Binding the edge of a DUF4406 domain

An exposed protein strand poses an awkward chemical problem. Its backbone wants hydrogen bonds, its greasy side chains want cover, and any charges nearby want water or a partner. A binder has to satisfy them all at once. Our site, on a DUF4406 domain-containing protein from Pseudoramibacter alactolyticus, was of this kind. Every structure and outcome here was predicted by a model, and none has been tested at the bench.

The target sequence was MAEQRIYIVGKITGLPRAVYQRNFEVVEDRLKRKGYVVVNPVKMIAGIGEAVFTYDEIMRVCLAALKTCDAIYLTKGWEDSRGAKIEKAEALKRGLIILEA

The starting design, a 93-residue minibinder, was MARRRRRRRRRPPLSPEERDRRLRAMRRILRDFIEEDGIRIEVEPEDPLHFRLRARNNETSFSVIVPFESERAHRLFRRIVEDAAREFLEGRR

This is the structural model for those sequences.
Amino acid sequence: MAEQRIYIVGKITGLPRAVYQRNFEVVEDRLKRKGYVVVNPVKMIAGIGEAVFTYDEIMRVCLAALKTCDAIYLTKGWEDSRGAKIEKAEALKRGLIILEA
Amino acid sequence: MARRRRRRRRRPPLSPEERDRRLRAMRRILRDFIEEDGIRIEVEPEDPLHFRLRARNNETSFSVIVPFESERAHRLFRRIVEDAAREFLEGRR
Repeated sequence: MAEQRIYIVGKITGLPRAVYQRNFEVVEDRLKRKGYVVVNPVKMIAGIGEAVFTYDEIMRVCLAALKTCDAIYLTKGWEDSRGAKIEKAEALKRGLIILEA
Repeated sequence: MARRRRRRRRRPPLSPEERDRRLRAMRRILRDFIEEDGIRIEVEPEDPLHFRLRARNNETSFSVIVPFESERAHRLFRRIVEDAAREFLEGRR
């Protein structure tokens, strides 16, 4: 049986690191309690050492992870983020479900 | 820069009969959800390849965009709708 995997898309630009980290963690915890496998890109990038990579390289890593998923979850405020718009467009192109908060 | 192979996989829209069949299947899923009182549901085409469901009550709402053609996506959609219905009507635990 295939695991159902959800990628979290949300606003990072213009928010303090602690704020967007917490925003993504809240969503991740909620989705995990429902039994989904969750890709939290903020947590993923922090784990690989985000200071080493350029923004474009980070986006490539994020999009690669997104491509393994069955759905994306759009957090409130996502429209204000260029990265989130790119991620939504990719999800639509790949036929993923788009969950909007 | 052009993204090489992803653009060439455009598929033609579903026939009207196939779209109608899939919308009926989605309505069956939504019907189970609707029978849980107090929730308003709207289903509209989003683009030629996707439909959008909006569900709302007095205090909250959610929206889902779903491709017409993916059986895998439809199974996940059903699960999402069922989970949401449970949360709305069982006191949001």

The binder's third strand paired with the target's final strand, with S63 opposite target E100 and I65 opposite target I98. Its second helix lay across target I97, L99 and Y36, and its second strand reached target L92 and E100. A script chose the substitutions, and each trial was built on the running best and compared with it.

Trial 1 combined R6Y, in a binder loop, with I65Y and V66F, in the pairing strand, and predicted binding suffered. R6 had no lasting contact, while I65 had rested on target I98 and V66 on target I97. The model could no longer place the binder reliably. Aromatic rings may have crowded the paired strands, though no one substitution could be blamed.

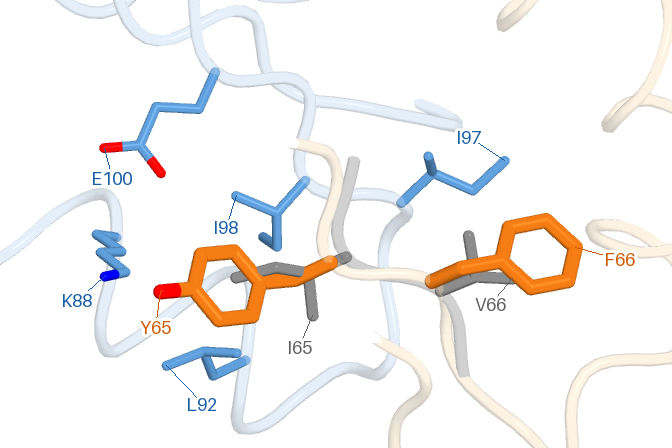
Binder I65Y and V66F near target L92, I97 and I98, with old side chains in gray, new ones in orange and target residues in blue. Here and below, any dashes link polar atoms that lie close in one sampled model; a bond that most other predictions lack is treated as absent in the text.

Trial 2 made E87D in the binder's second helix, and the computed verdict was neutral for binding. The shorter acid kept the salt bridge to target K34, and binder R79 gained a hydrogen bond to the backbone of target G35. Either length of acid apparently served, and we kept the starting design.

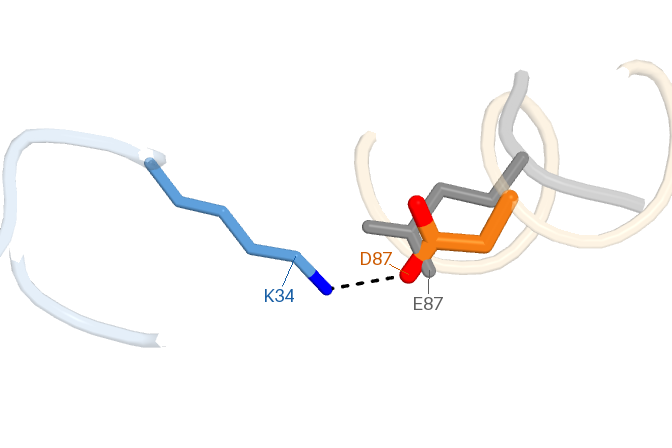
Binder E87D beside target K34.

Trial 3 paired A73G with L76W in the same helix, and predicted affinity went down. A73 had touched target I97, and L76 had nestled among target Q4, Y36, D70 and I97. No dependable binding arrangement emerged. Glycine removes a methyl group and loosens a helix, while tryptophan demands far more room than leucine, so either could have been responsible.

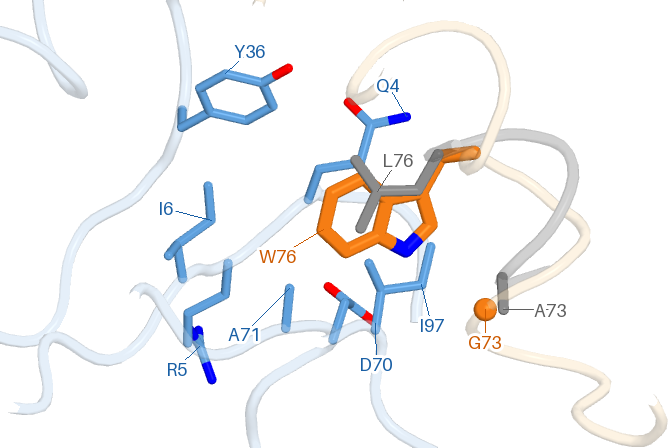
Binder L76W and A73G with target Q4, Y36, D70 and I97.

Trial 4 introduced V66N and A73P, and the expected effect on binding was unfavorable. The original residues had covered target I97 from strand and helix respectively, and without them the binder's position became uncertain. Asparagine is polar cover for a greasy side chain, and proline interrupts a helix's hydrogen bonds; both were plausible costs.

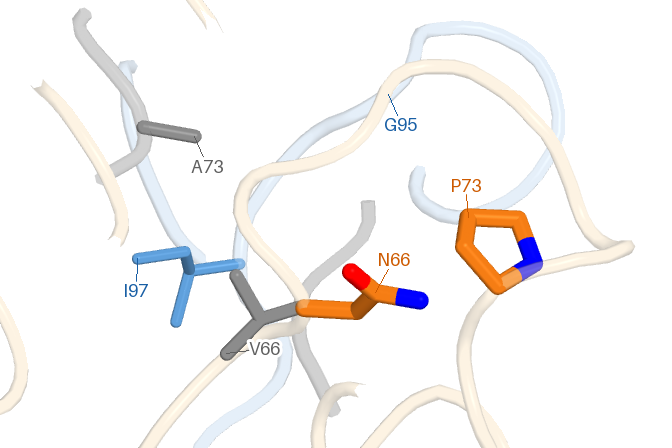
Binder A73P and V66N near target G95 and I97, with the variant overlaid on the earlier design's position.

In trial 5, R52Y and V64F loosened the modelled grip. R52, on the binder's second strand, had formed a salt bridge with target E100, despite the like charge of target K88 nearby. V64, on the pairing strand, had leaned against target L99. With a charge removed and a ring added together, the model found no convincing complex.

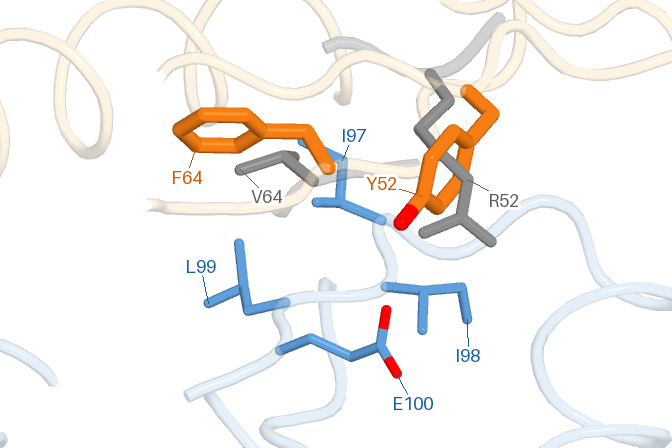
Binder V64F and R52Y with target I97, L99 and E100.

Trial 6 brought A73G together with E87I, and by the model's reckoning this was a weaker binder than the running best. Glycine had no side chain to offer target I97, and isoleucine had no charge for target K34. The placement was again unreliable, and the two effects could not be separated.

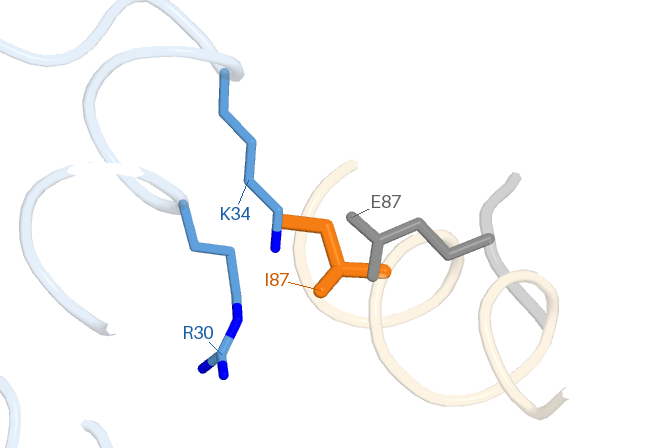
Binder E87I near target R30 and K34, with the variant overlaid on the earlier design's position.

Trial 7 tested R52Y alone, and predicted binding suffered. Exchanging the arginine that paired with target E100 for a neutral ring was enough to leave the complex in doubt. I would infer that this salt bridge mattered more than any repulsion from target K88. It also meant that trial 5 said little about V64F.

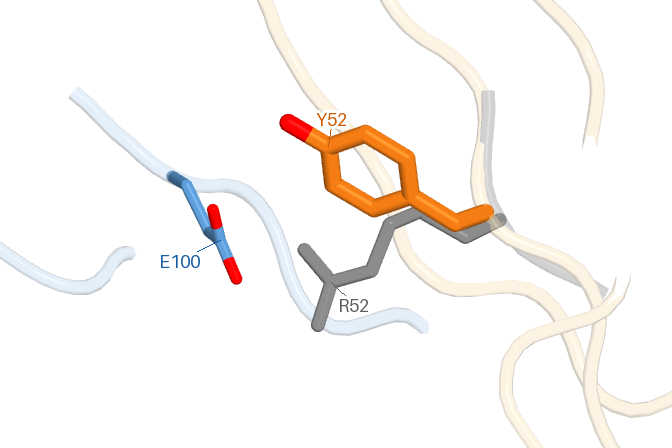
Binder R52Y beside target E100.

Trial 8 combined I65V, R72N and L76V, and the computed verdict was destabilizing for binding. The valines shortened side chains that had covered target I98 and the patch around target Y36 and I97. The asparagine removed the helix's charged partner for target D70. No trustworthy arrangement remained, perhaps because several contacts were trimmed at once.

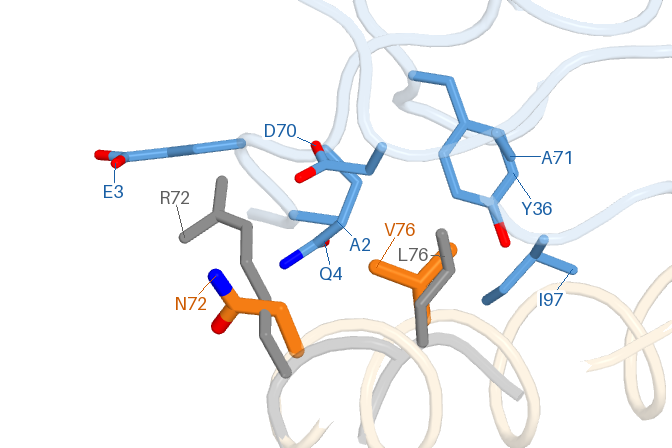
Binder L76V and R72N with target Q4, Y36, D70 and I97.

Trial 9 made V64I and D83E, and predicted affinity went up. Each lengthened a side chain by one carbon while keeping its character. I64 still lay against target L99, and E83, on the helix, still hydrogen-bonded to target Y36, although binder I80 lost touch with target I97. Extra reach may have improved the fit, but neither substitution could claim the credit alone. Both went forward into the new running best.

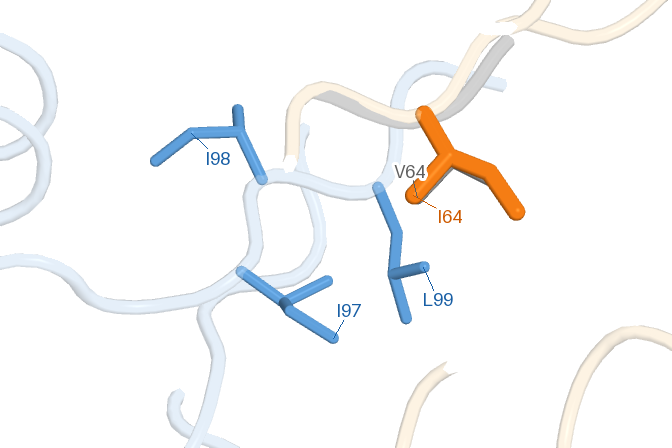
Binder V64I with target I97, I98 and L99.

Trial 10 introduced R7M and R10L in the binder's arginine-rich loop and F77A in its second helix, and the expected effect was favorable. Position 7 had no lasting contact before or after, L10 only grazed target K93, and position 77 just brushed target I97 as either residue. Binder R52 no longer sat close to target K88, which may have eased repulsion, but the contacts did not really explain the gain. All three were carried forward.

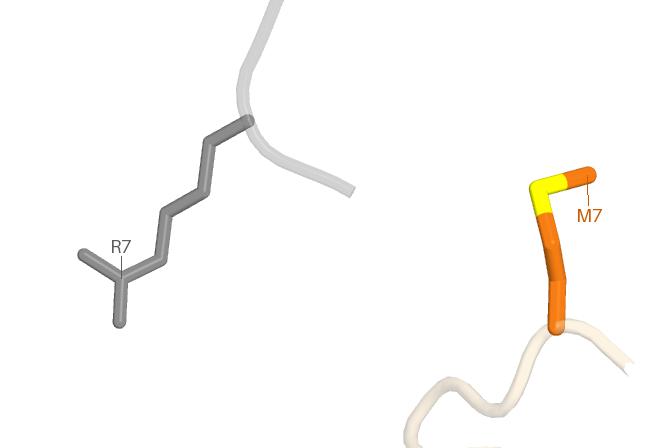
Binder R7M, with the old binder overlaid on the new position and no target residue near enough to draw.

In trial 11, R5N, I65P and E87Y loosened the modelled grip greatly. Loop position 5 stayed clear of the target. I65 had been touching target L92 and I98 and pairing with the backbone of I98, whereas P65 met target G95 instead. Y87 lost the salt bridge to target K34, and the binder sat differently. Proline lacks an amide hydrogen, which could well have disrupted the strand pairing.

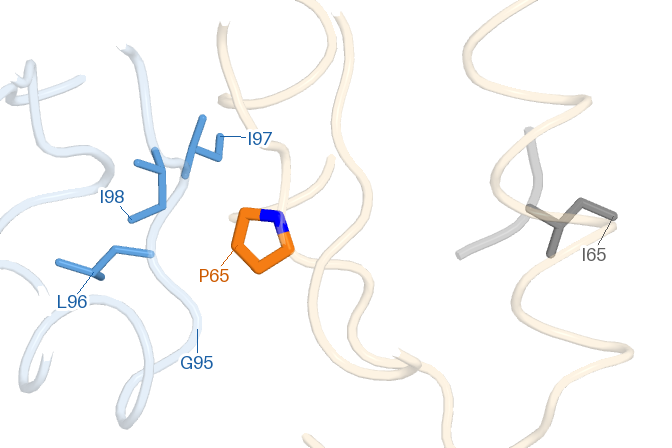
Binder I65P with target G95, I97 and I98, with the old binder overlaid on the new position.

Trial 12 combined I65V, A73K and L76Q, and by the model's reckoning the variant was a far weaker binder. V65 kept its hold on target I98 but lost L92. K73 gained a salt bridge to target D70, and Q76 hydrogen-bonded to that same residue while giving up target Y36 and I97. The binder shifted, its V66 leaving target I97 and its R79 losing contacts with target K34 and Y36. New polar bonds apparently did not repay the lost packing.

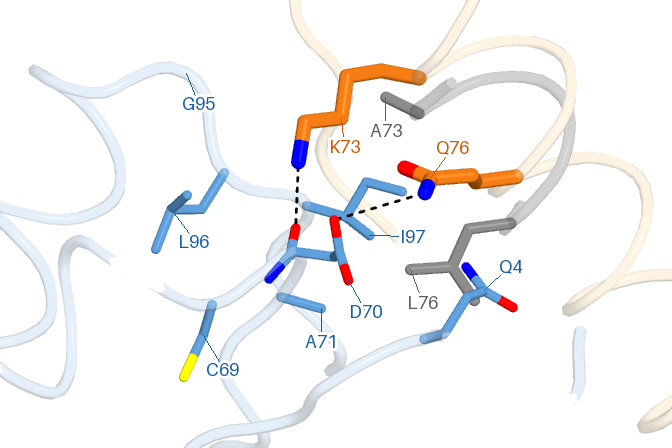
Binder L76Q and A73K with target Q4, D70 and I97.

With I65L, P67R and R79W in trial 13, predicted binding suffered badly. Leucine changed the branching of the side chain over target I98, and arginine replaced a compact ring beside target G95. Tryptophan was unlikely to reproduce R79's hydrogen bonds from the helix to target Q4 and the backbone of K34. The model could not settle on a complex, and the blame could not be divided.

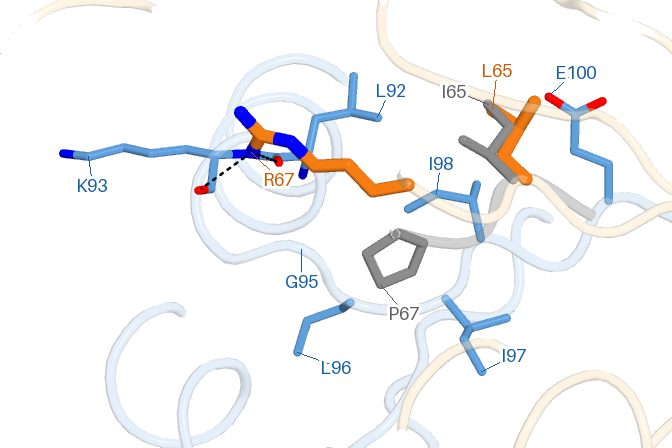
Binder I65L and P67R with target L92, G95 and I98.

Trial 14 paired I65Y with E87A, and the computed verdict was strongly destabilizing. A large ring replaced the isoleucine against target L92 and I98, while alanine removed the partner of target K34. Either change might account for the absence of a credible binding arrangement.

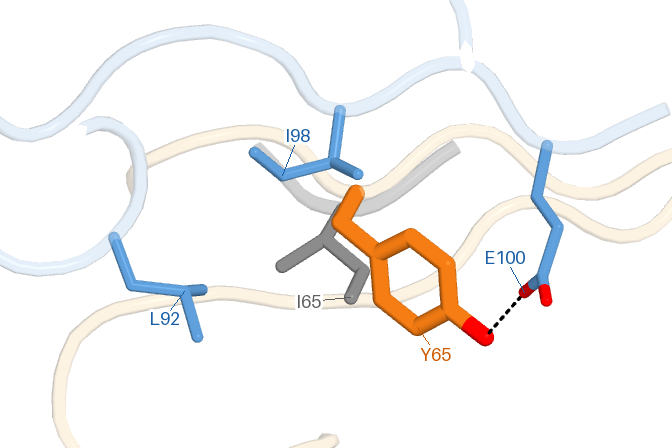
Binder I65Y with target L92, I98 and E100.

Trial 15 made I65R alone, and predicted affinity fell sharply. A long, charged side chain replaced the greasy one covering target L92 and I98, and the binder no longer had a well-defined seat. Here position 65 was responsible by itself. Isoleucine is both hydrophobic and well suited to a strand, and I suspect both qualities counted.

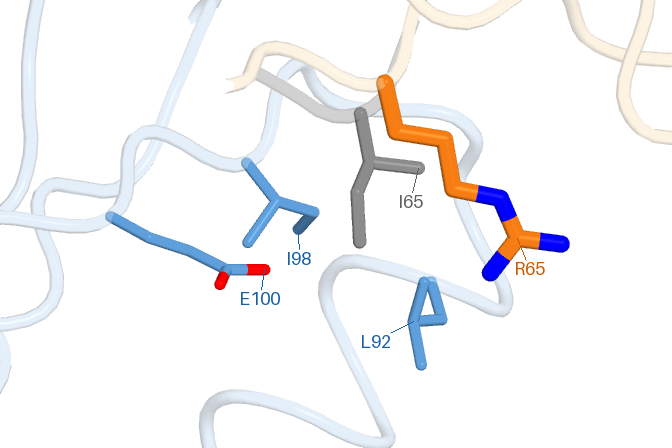
Binder I65R with target L92, I98 and E100.

Trial 16 made I64L alone, and the expected effect on binding was favorable. Isoleucine had touched target L99, and leucine reached both L99 and I97. The two residues have the same atoms, but leucine branches farther from the backbone, which probably let it span these neighbours better. This became the running best.

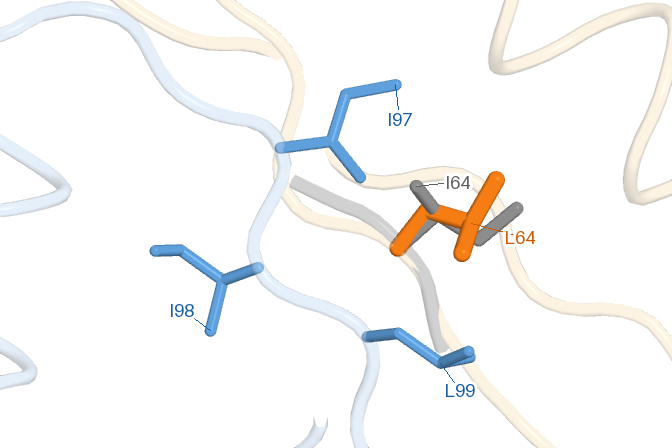
Binder I64L with target I97, I98 and L99.

In trial 17, F62G and S63A, both in the pairing strand, loosened the modelled grip. Position 62 only skimmed target E100 before and after. A63 kept the backbone pairing with E100 but lost serine's side-chain hydrogen bond to it. That loss may have mattered, or glycine may have made the strand too flexible.

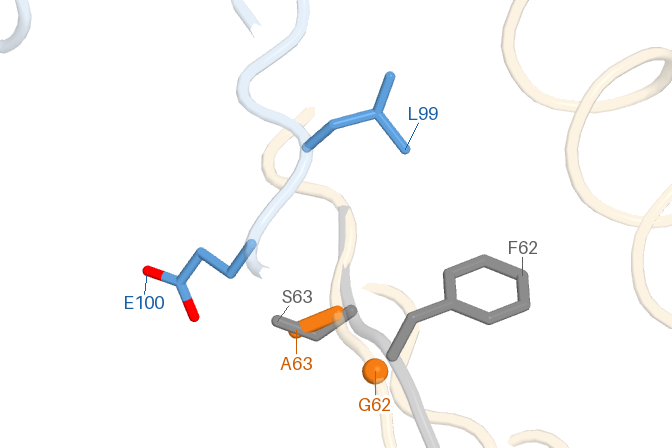
Binder S63A and F62G with target L99 and E100.

Trial 18 combined R8Y, L64I and L76M, and by the model's reckoning it was a weaker binder than the running best. Loop position 8 stayed away from the target, and I64 touched target I97 and L99 as leucine had. M76 picked up target I6 and A71 but left D70, while binder R79 lost a hydrogen bond to target Y36. Since L64I undid the previous gain, methionine was not necessarily at fault.

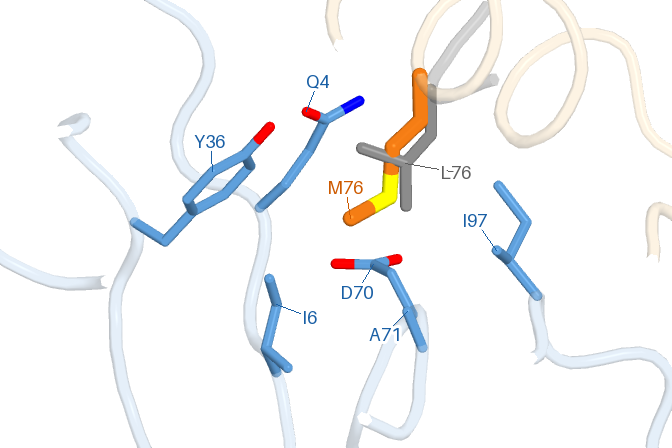
Binder L76M with target Q4, I6, Y36, A71 and I97.

With H50V and L64I in trial 19, predicted binding suffered severely. H50, on the binder's second strand, had rested on target L92 and hydrogen-bonded to its backbone, which valine's side chain cannot do. The model lost any clear placement. L64I alone would merely have restored an earlier running best, so losing the histidine was the likely main cause.

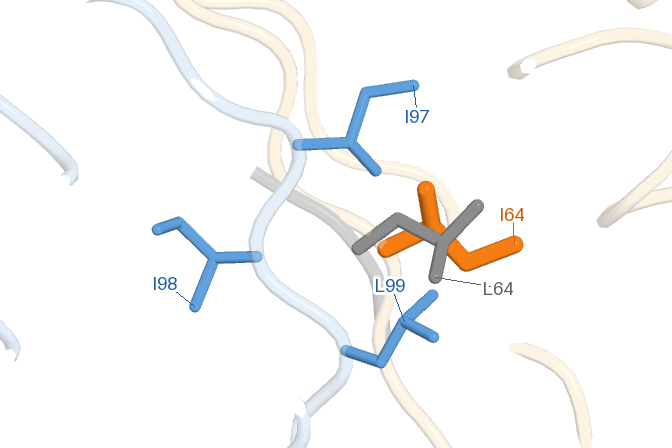
Binder L64I with target I97, I98 and L99.

The best design overall came from trial 16 and carried R7M, R10L, V64L, F77A and D83E. It was predicted to bind far better than the start, with an interface the model was sure of.

Its sequence was MARRRRMRRLRPPLSPEERDRRLRAMRRILRDFIEEDGIRIEVEPEDPLHFRLRARNNETSFSLIVPFESERAHRLARRIVEEAAREFLEGRR

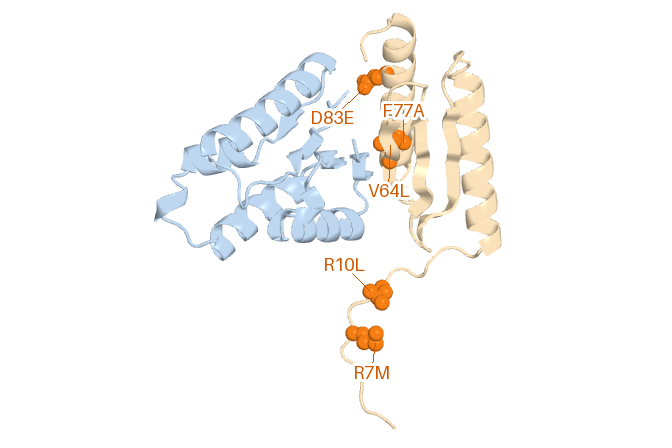
The final complex, with the target in pale blue, the binder in pale orange and the side chains that differ from the start as orange spheres.

So what did this target want? The predictions favored a binder strand paired with target I98 and E100 and lined with aliphatic side chains. Isoleucine at 65 covered target I98, leucine at 64 spanned target I97 and L99, and V66 joined the helix's A73 and L76 around I97, with P67 against target G95.

Around that core, they favored keeping the polar partners: binder H50 for the backbone of target L92, R52 and S63 for target E100, R72 for target D70, R79 and E83 for target Y36, and an acid of either length at 87 for target K34. The clearest things to avoid were arginine at 65, tyrosine at 52 and, by inference, valine at 50. Evidence from combined substitutions also argued against aromatic rings at 65 and 66, glycine or proline at 73, proline at 65, and trading the greasy cover on target I97 for extra polar bonds.